Designing an antibody against ribosome-binding factor A

How does an antibody cover exposed hydrophobic side chains while satisfying the polar groups around them? This site on ribosome-binding factor A from Chloroflexota poses that problem: its strands display aromatic and aliphatic residues among hydroxyls, bordered by helices carrying both charges.

Target sequence: MNRRLDRINFTIRKILGEIISTDLSDPRLSSVISVTEVSTSPDLANASVYISVFLNEQTSDDVLKALSAASGKMQKLLSGRVRIRRIPKLTFFIDSHIDDGLRMDTLISDAIASDNK

Starting antibody Fv: VH: DVQLQESGPSLVKPSQTLSLTCSVTGDSILSDSWSWIRKFPGNRLEYMGYVGSKGKKKYNPSLKSRISITRDTSKNQYYLDLNSVTTEDTATYYCANVFGYYWGQGTLVTVSA VL: DIVLTQSPATLSVTPGNSVSLSCRASQSKSPPEHWYQQKSHESPRLLIKARKIRASGIPSRFSGSGSGTDFTLSINSVETEDFGMYFCQQQGRNFVTFGGGTKLEIK

Computed backbone of the complex, before any changes:
Amino acid sequence: MNRRLDRINFTIRKILGEIISTDLSDPRLSSVISVTEVSTSPDLANASVYISVFLNEQTSDDVLKALSAASGKMQKLLSGRVRIRRIPKLTFFIDSHIDDGLRMDTLISDAIASDNK
Amino acid sequence: DVQLQESGPSLVKPSQTLSLTCSVTGDSILSDSWSWIRKFPGNRLEYMGYVGSKGKKKYNPSLKSRISITRDTSKNQYYLDLNSVTTEDTATYYCANVFGYYWGQGTLVTVSA
Amino acid sequence: DIVLTQSPATLSVTPGNSVSLSCRASQSKSPPEHWYQQKSHESPRLLIKARKIRASGIPSRFSGSGSGTDFTLSINSVETEDFGMYFCQQQGRNFVTFGGGTKLEIK
């Protein structure tokens, strides 16, 4: 059971990574993106998909919105490339979601320091 | 399982181009973004550059005029070319995915006359 | 240019004791985010990502913390397998940089 789920998770991770790179043209996905982990439920109904990104021009929210909007397309493409009993619904999470908060704190600190001199 | 393996010359003469190959097995090169990193004598690490999953490239500004990173999706490989090397380019060279989850074992390249 | 200053350069510790390794960024806009471990004759291994998230398979004795430009790796009850080099890293919009490293060695 665990071995089978591990292979399914690895296969889904690989194929989703390929789909993001080759089949999705949404400009909100122009950042450097990697699918780092997939966790599929034992009944294969749902999969949690963990993403690492360099947040260059987009916020983490922009990336998640684009992936969520494309989740049906990705699920359909996945069904054509993997042989499993059931193709899971995809929910996306960003592993390195810290940049937006730190960047905002930095901008505020820089503005205050400039004002105070 | 994902494996990365560096290959190429261990000795390069000054002024030549250092060329390395990273072979990726167990994963598709299209599923991730791929980097080159080097470790100098004295244990200093330098991030050299990467090629993104969509083919875009970014190089360390200190190397920009000398470095090229390319990939061949049909061979599932990506490459480093570093032009006009000097003895200061002697290092252990690693291939890795951009986020550091997968690394090759490293290959020592010595630049010597 | 972003400089990550790690301190101390070398840290001697008796196994079983706890340690903290420091990483400080030269600019507040590019804070350190990741820690890597490199043991002798091995490739680097990601320990901590996004300042406080342990990478898969990393023991709970490793933890990351920090605020602003300061980033700390804590190792509770150091084990003999933990000796080696530790590097911090930042992934800023300009580029990726590493700290100079801290060598953790047996006392």

HC and LC denote the antibody's heavy and light chains, each numbered sequentially; residues without either label belong to the target. Every structure and effect here comes from computation, not measurement. Each mutant is compared with the parent, the best design so far, which changes only where stated.

Are HC S31D and LC R93K together beneficial, detrimental or neutral? HC S31, in CDR-H1, rests against helix residues K14 and G17, while LC R93, in CDR-L3, grazes L55 and N56.

Prediction: Strongly detrimental. No reliable pose emerges. Aspartate may be crowded against the helix or repelled by E18, though either swap could be responsible.

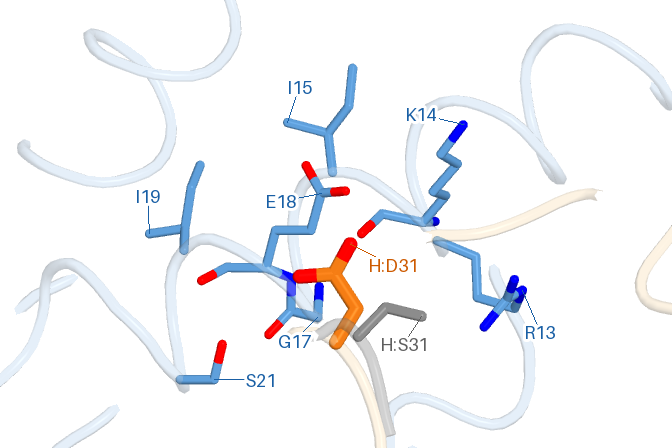
HC S31D near K14, G17 and E18, overlaid on the parent's pose, with the old side chain gray, the new one orange and target residues blue. The close-ups each come from a single predicted structure, whose polar contacts are dashed; the description keeps to bonds found in a majority of the models.

Is predicted binding preserved, improved or reduced following HC K54V and LC I53R? HC K54, in CDR-H2, hydrogen-bonds to the backbone of I20 and L24 and touches S21. LC I53, in CDR-L2, has no consistent contact.

Prediction: Greatly reduced. The antibody's placement becomes uncertain. Valine cannot donate side-chain hydrogen bonds to the carbonyls at the helix's end, a plausible cost.

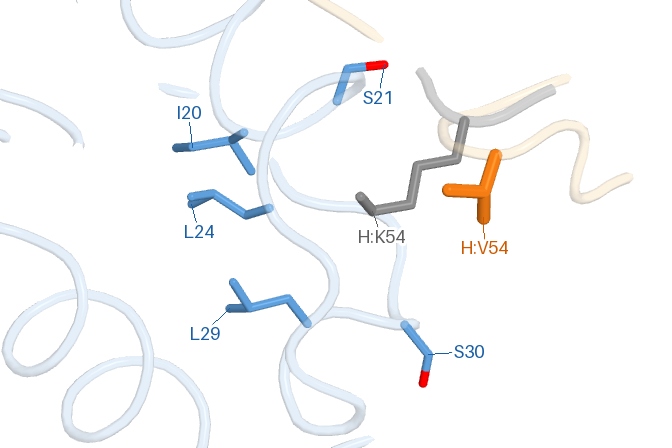
HC K54V beside I20, S21 and L24.

Do HC S31H and LC S28A make a better or a worse binder? HC S31 meets K14 and G17; LC S28, in CDR-L1, makes no lasting contact.

Prediction: A much worse binder. No trustworthy pose is found. Suspicion falls on the histidine ring, which may be too large for serine's place against the helix.

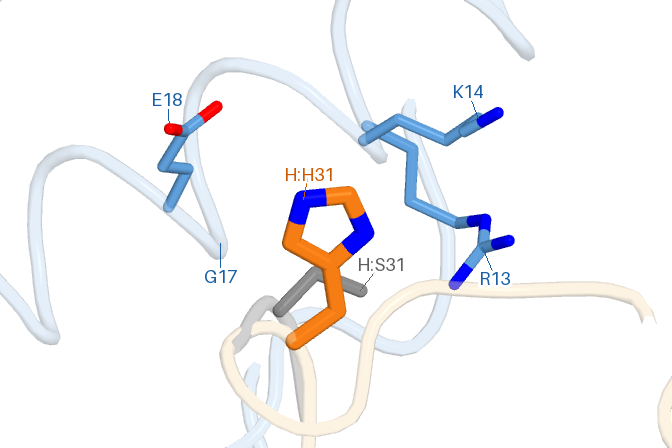
HC S31H beside K14, G17 and E18.

Which label fits HC V98N with HC Y102D: beneficial, detrimental or neutral? In CDR-H3, HC V98 lies against F54 and HC Y102 brushes R13.

Prediction: Strongly detrimental. The complex has no dependable arrangement. Both side chains become more polar, which could weaken the cover over F54 or unsettle the loop.

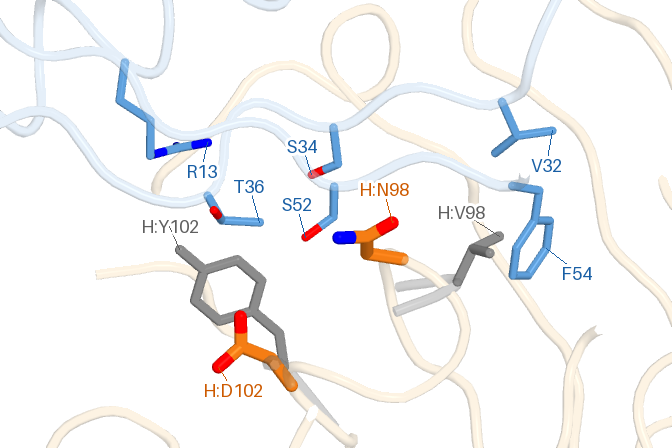
HC V98N and HC Y102D near F54 and R13, overlaid on the parent's pose.

Do LC Q91M and LC R93Q preserve, improve or reduce predicted binding? In CDR-L3, LC Q91 contacts F54 and LC R93 skims L55 and N56.

Prediction: Improved. This mutant becomes the parent. LC M91 keeps the F54 contact and LC Q93 hydrogen-bonds to the N56 backbone. LC E33 gains I98, while HC V98 loses F54. Methionine probably suits the aromatic ring better than an amide, but the new hydrogen bond may share the credit.

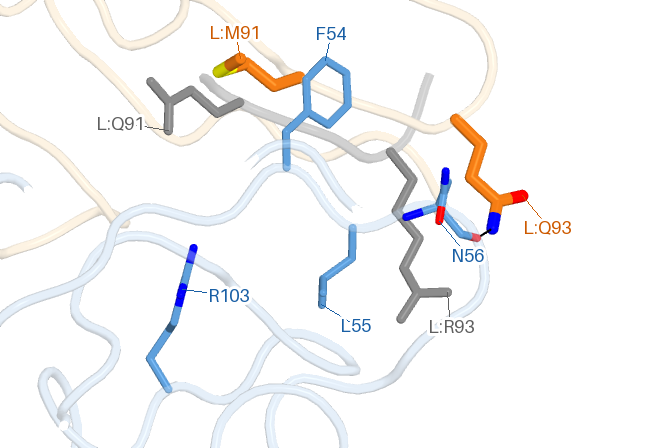
LC Q91M and LC R93Q beside F54, L55 and N56.

Would LC E33L with LC I53L give a better or a worse binder? LC E33, in CDR-L1, touches I98 and forms a salt bridge with R103; LC I53 now touches D95.

Prediction: A worse binder. Neither leucine holds a contact, and other LC contacts with S96, I98 and N56 disappear. Losing the charge pair may loosen this edge.

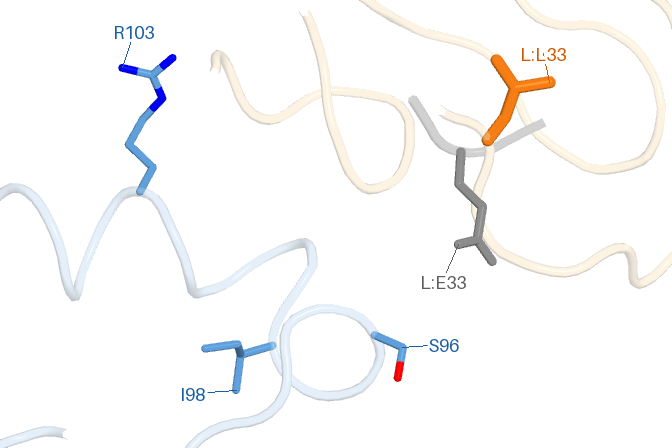
LC E33L near I98 and R103.

Is HC S53N with LC I53Y beneficial, detrimental or neutral? HC S53, in CDR-H2, lightly touches S21 and I33, and LC I53 meets D95.

Prediction: Neutral, so the parent stays. In a shifted pose, HC N53 hydrogen-bonds to S21 and the I33 backbone. LC Y53 lies along S96 through D99, bonding to the H97 backbone. These gains may be offset as LC E33 loses R103 and I98, and LC R51 loses I98.

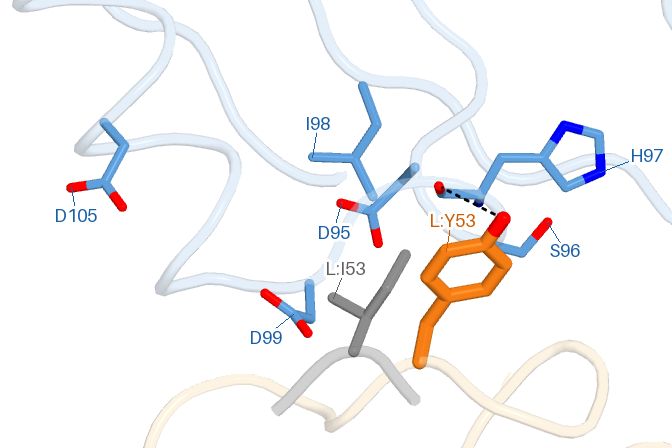
LC I53Y beside the stretch from D95 to D99.

Is predicted binding preserved, improved or reduced by HC S31N and HC K54L? HC S31 sits against K14 and G17, and HC K54 bonds to the I20 and L24 backbone.

Prediction: Greatly reduced. No convincing pose results. Leucine, like valine, lacks lysine's amine, and asparagine outgrows serine, so either could be at fault.

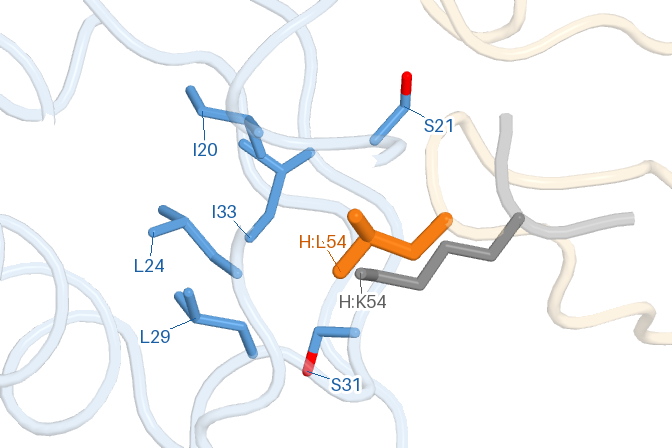
HC K54L near I20, S21 and L24.

Is the antibody a better or a worse binder with HC S31H and HC D32N? HC S31 contacts the helix, and its CDR-H1 neighbor HC D32 hydrogen-bonds to strand residue S34.

Prediction: A much worse binder. The antibody adopts a different pose, with HC H31 just reaching L55 and HC N32 making no stable contact. Crowding at the helix again seems likely, perhaps compounded by losing the carboxylate.

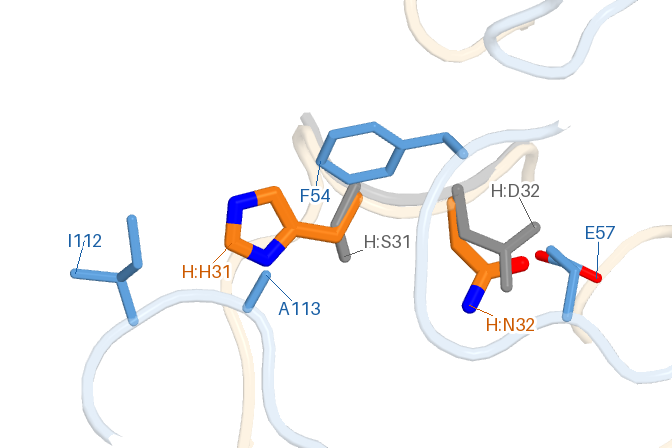
HC S31H and HC D32N, with the parent overlaid on the new pose and F54, E57, I112 and A113 drawn.

Choose one label for HC S53H with HC F99L: beneficial, detrimental or neutral. HC S53 grazes S21 and I33, while HC F99, in CDR-H3, covers V32, S34, S52, V53 and F54.

Prediction: Strongly detrimental. The pose shifts. HC H53 gains contacts around I20 and I33, but HC L99 reaches only T36, S52 and F54. HC Y101 loses T36 and S52, and the R103 salt bridge breaks. Leucine probably covers the strands less well than a flat ring, and histidine may push the antibody aside.

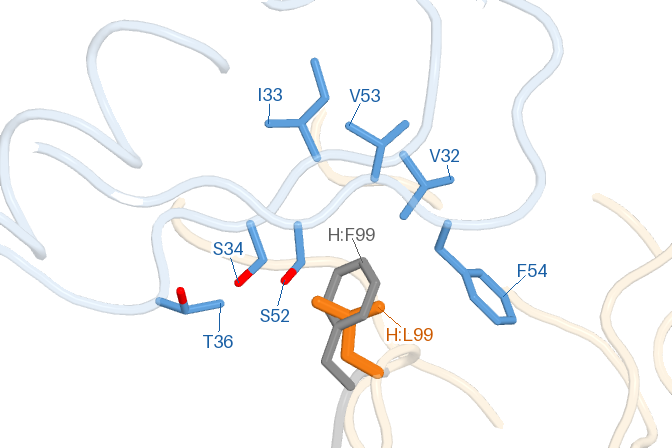
HC F99L against the strands around S34, S52 and F54.

Following HC S31G and HC Y101V, is predicted binding preserved, improved or reduced? HC S31 touches K14 and G17. HC Y101, in CDR-H3, leans on T36 and hydrogen-bonds to S52.

Prediction: Reduced. HC G31 only skims G17, E18 and S34, HC V101 has no persistent contact, and the N56 hydrogen bond goes. Both replacements may be too small to reach the surface well.

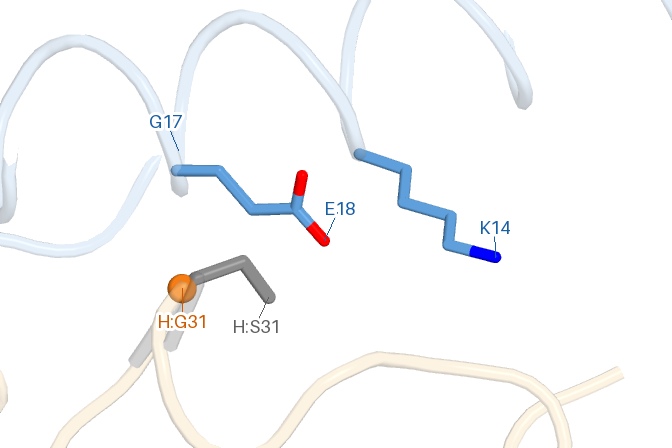
HC S31G beside K14, G17 and E18.

Do LC H34S and LC K49R yield a better or a worse binder? LC H34, in CDR-L1, brushes S96; framework residue LC K49 forms a salt bridge with D95.

Prediction: A worse binder. Arginine keeps the bridge, but serine loses S96, LC E33 loses its R103 bridge and LC R51 leaves I98. Preserving charge apparently does not guarantee the neighboring contacts.

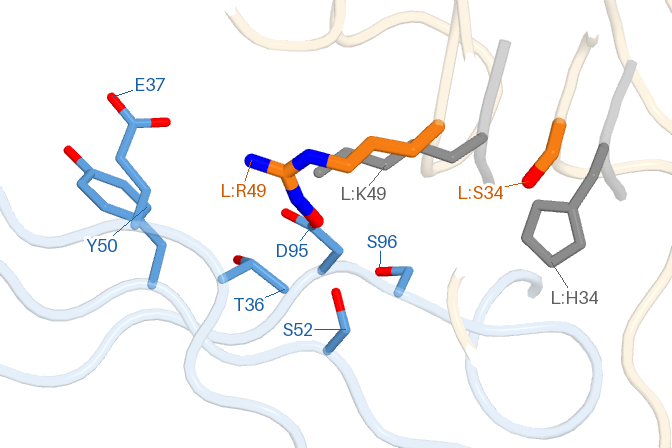
LC K49R and LC H34S near D95 and S96.

Are HC Y50L and LC A50H beneficial, detrimental or neutral? HC Y50, in CDR-H2, contacts V32 and F54, and LC A50, in CDR-L2, contacts S96.

Prediction: Beneficial. Both swaps enter the parent. In a shifted pose, HC L50 retains F54, LC H50 meets D95 and S96, and HC Y101 moves its hydrogen bond from S52 to D95. LC E33 gives up I98 and R103, so that salt bridge is dispensable here. A better fit around D95 may outweigh the losses.

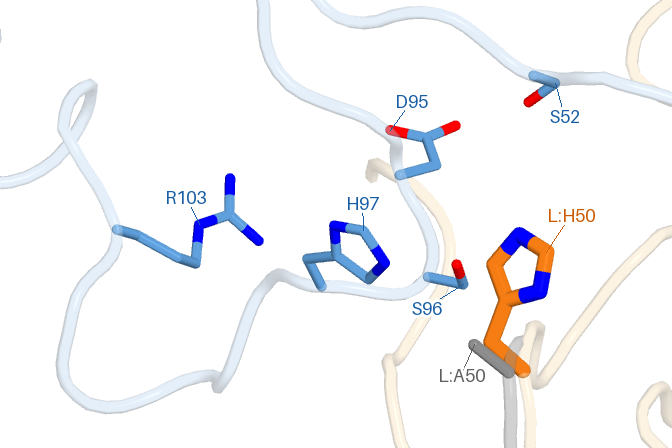
LC A50H beside D95 and S96.

Do HC D32I and HC S53T leave predicted binding preserved, improved or reduced? HC D32 hydrogen-bonds to S34, and HC S53 grazes S21 and I33.

Prediction: Reduced. HC I32 makes only glancing contact with R13 and S34, as HC T53 does with S21, S31 and I33. The likely cost is the S34 hydrogen bond, which isoleucine's side chain cannot form.

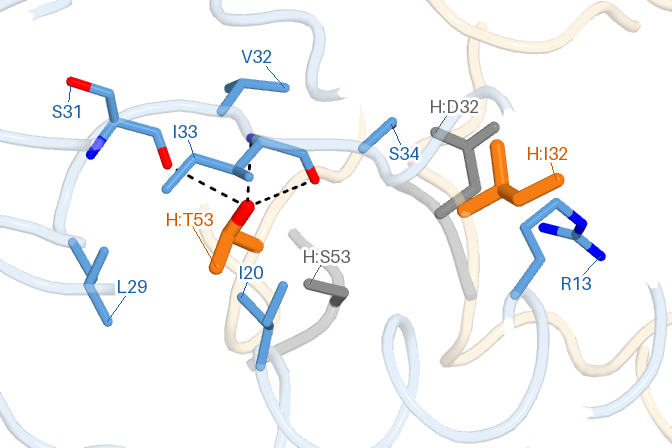
HC S53T and HC D32I near R13, I33 and S34.

Would you expect a better or a worse binder from HC S28R and HC G52R? HC S28, in CDR-H1, hydrogen-bonds to E18; HC G52, in CDR-H2, just reaches V32.

Prediction: A worse binder. Yet HC R28 forms a salt bridge with E18, and HC R52 touches V32 and bonds to the S30 backbone. HC Y101 loses its D95 hydrogen bond, but the mostly richer contacts do not readily explain the decline.

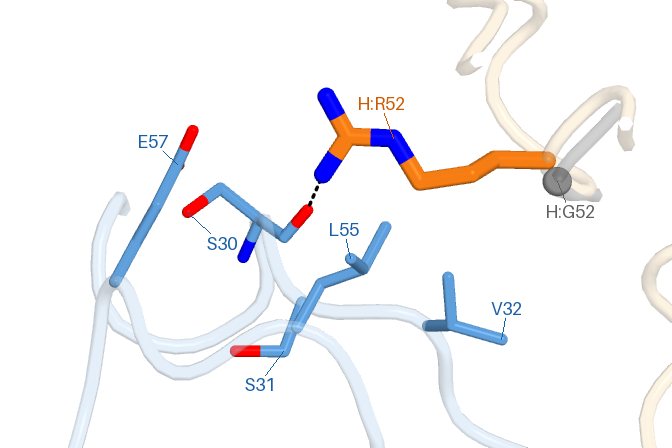
HC G52R near S30 and V32.

Beneficial, detrimental or neutral: which describes HC S33A with HC F99W? HC S33, in CDR-H1, brushes V32 and I33, and HC F99 spans S34, S52, V53 and F54.

Prediction: Beneficial. This pair joins the parent. HC W99 adds V32 and T36 and hydrogen-bonds to S34, as does the HC A33 backbone. LC H50 gains a bond to D95, while HC V98 loses V32. Tryptophan's broad ring and NH plausibly suit this mixed hydrophobic and hydroxyl surface, though alanine may contribute.

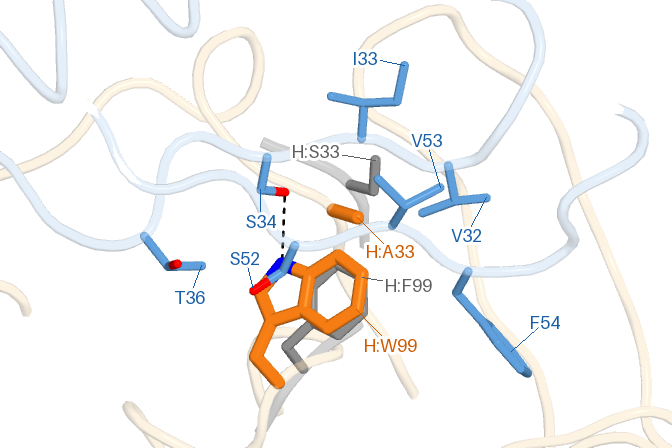
HC F99W and HC S33A near V32, S34, T36 and F54.

Is predicted binding preserved, improved or reduced after HC A33S and HC K58Y? The HC A33 backbone bonds to S34, and HC K58, in CDR-H2, lies against L55.

Prediction: Reduced. The pose shifts, and HC Y58 touches V32 and L55, but the HC 33 bond to S34 and the LC H50 bond to D95 both vanish. This hints that alanine helps seat the loop, although tyrosine could also cause the shift.

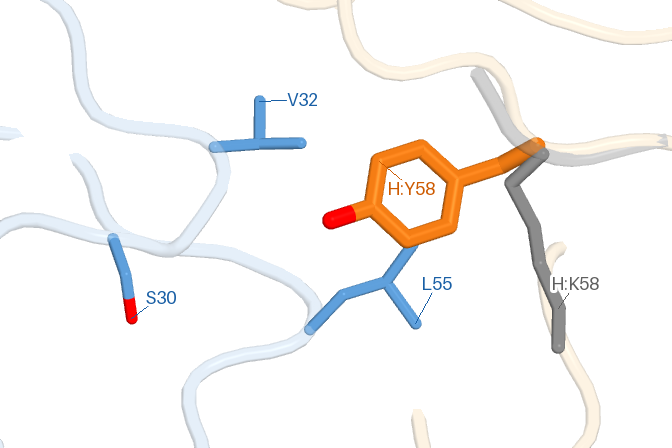
HC K58Y near V32 and L55, with the parent overlaid on the new pose.

The best design overall carries HC S33A, Y50L and F99W with LC A50H, Q91M and R93Q. Its modelled interface is confident, and it is predicted to bind far better than the start.

Final antibody Fv: VH: DVQLQESGPSLVKPSQTLSLTCSVTGDSILSDAWSWIRKFPGNRLEYMGLVGSKGKKKYNPSLKSRISITRDTSKNQYYLDLNSVTTEDTATYYCANVWGYYWGQGTLVTVSA VL: DIVLTQSPATLSVTPGNSVSLSCRASQSKSPPEHWYQQKSHESPRLLIKHRKIRASGIPSRFSGSGSGTDFTLSINSVETEDFGMYFCQQMGQNFVTFGGGTKLEIK

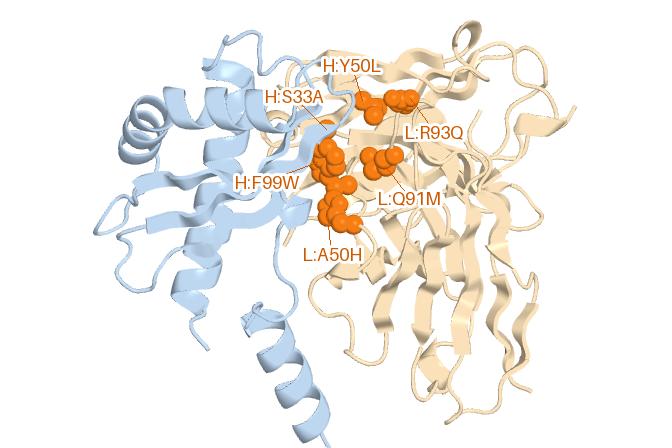
The final complex, with the target pale blue, the antibody pale orange and side chains that differ from the start as orange spheres.

What does this target want? Swaps come in pairs, so single-position preferences remain inferences. On the strands, the predictions favor a broad aromatic with a hydrogen-bond donor at HC 99, and a nonpolar surround for F54 from HC L50 and LC M91, F95 and V96. S34 takes hydrogen bonds from HC D32, HC W99 and the HC A33 backbone.

At the edges, they favor serine at HC 31 against the helix and lysine at HC 54 for the I20 and L24 backbone. The final model also pairs HC D27 with R13 and HC S28 with E18, and meets D95 with LC K49, LC H50 and HC Y101.

They argue against enlarging HC 31, making HC 32 or HC 54 hydrophobic, and shrinking the aromatics at HC 99 and HC 101. They also caution against pursuing extra edge contacts for their own sake, since these can come without any predicted gain.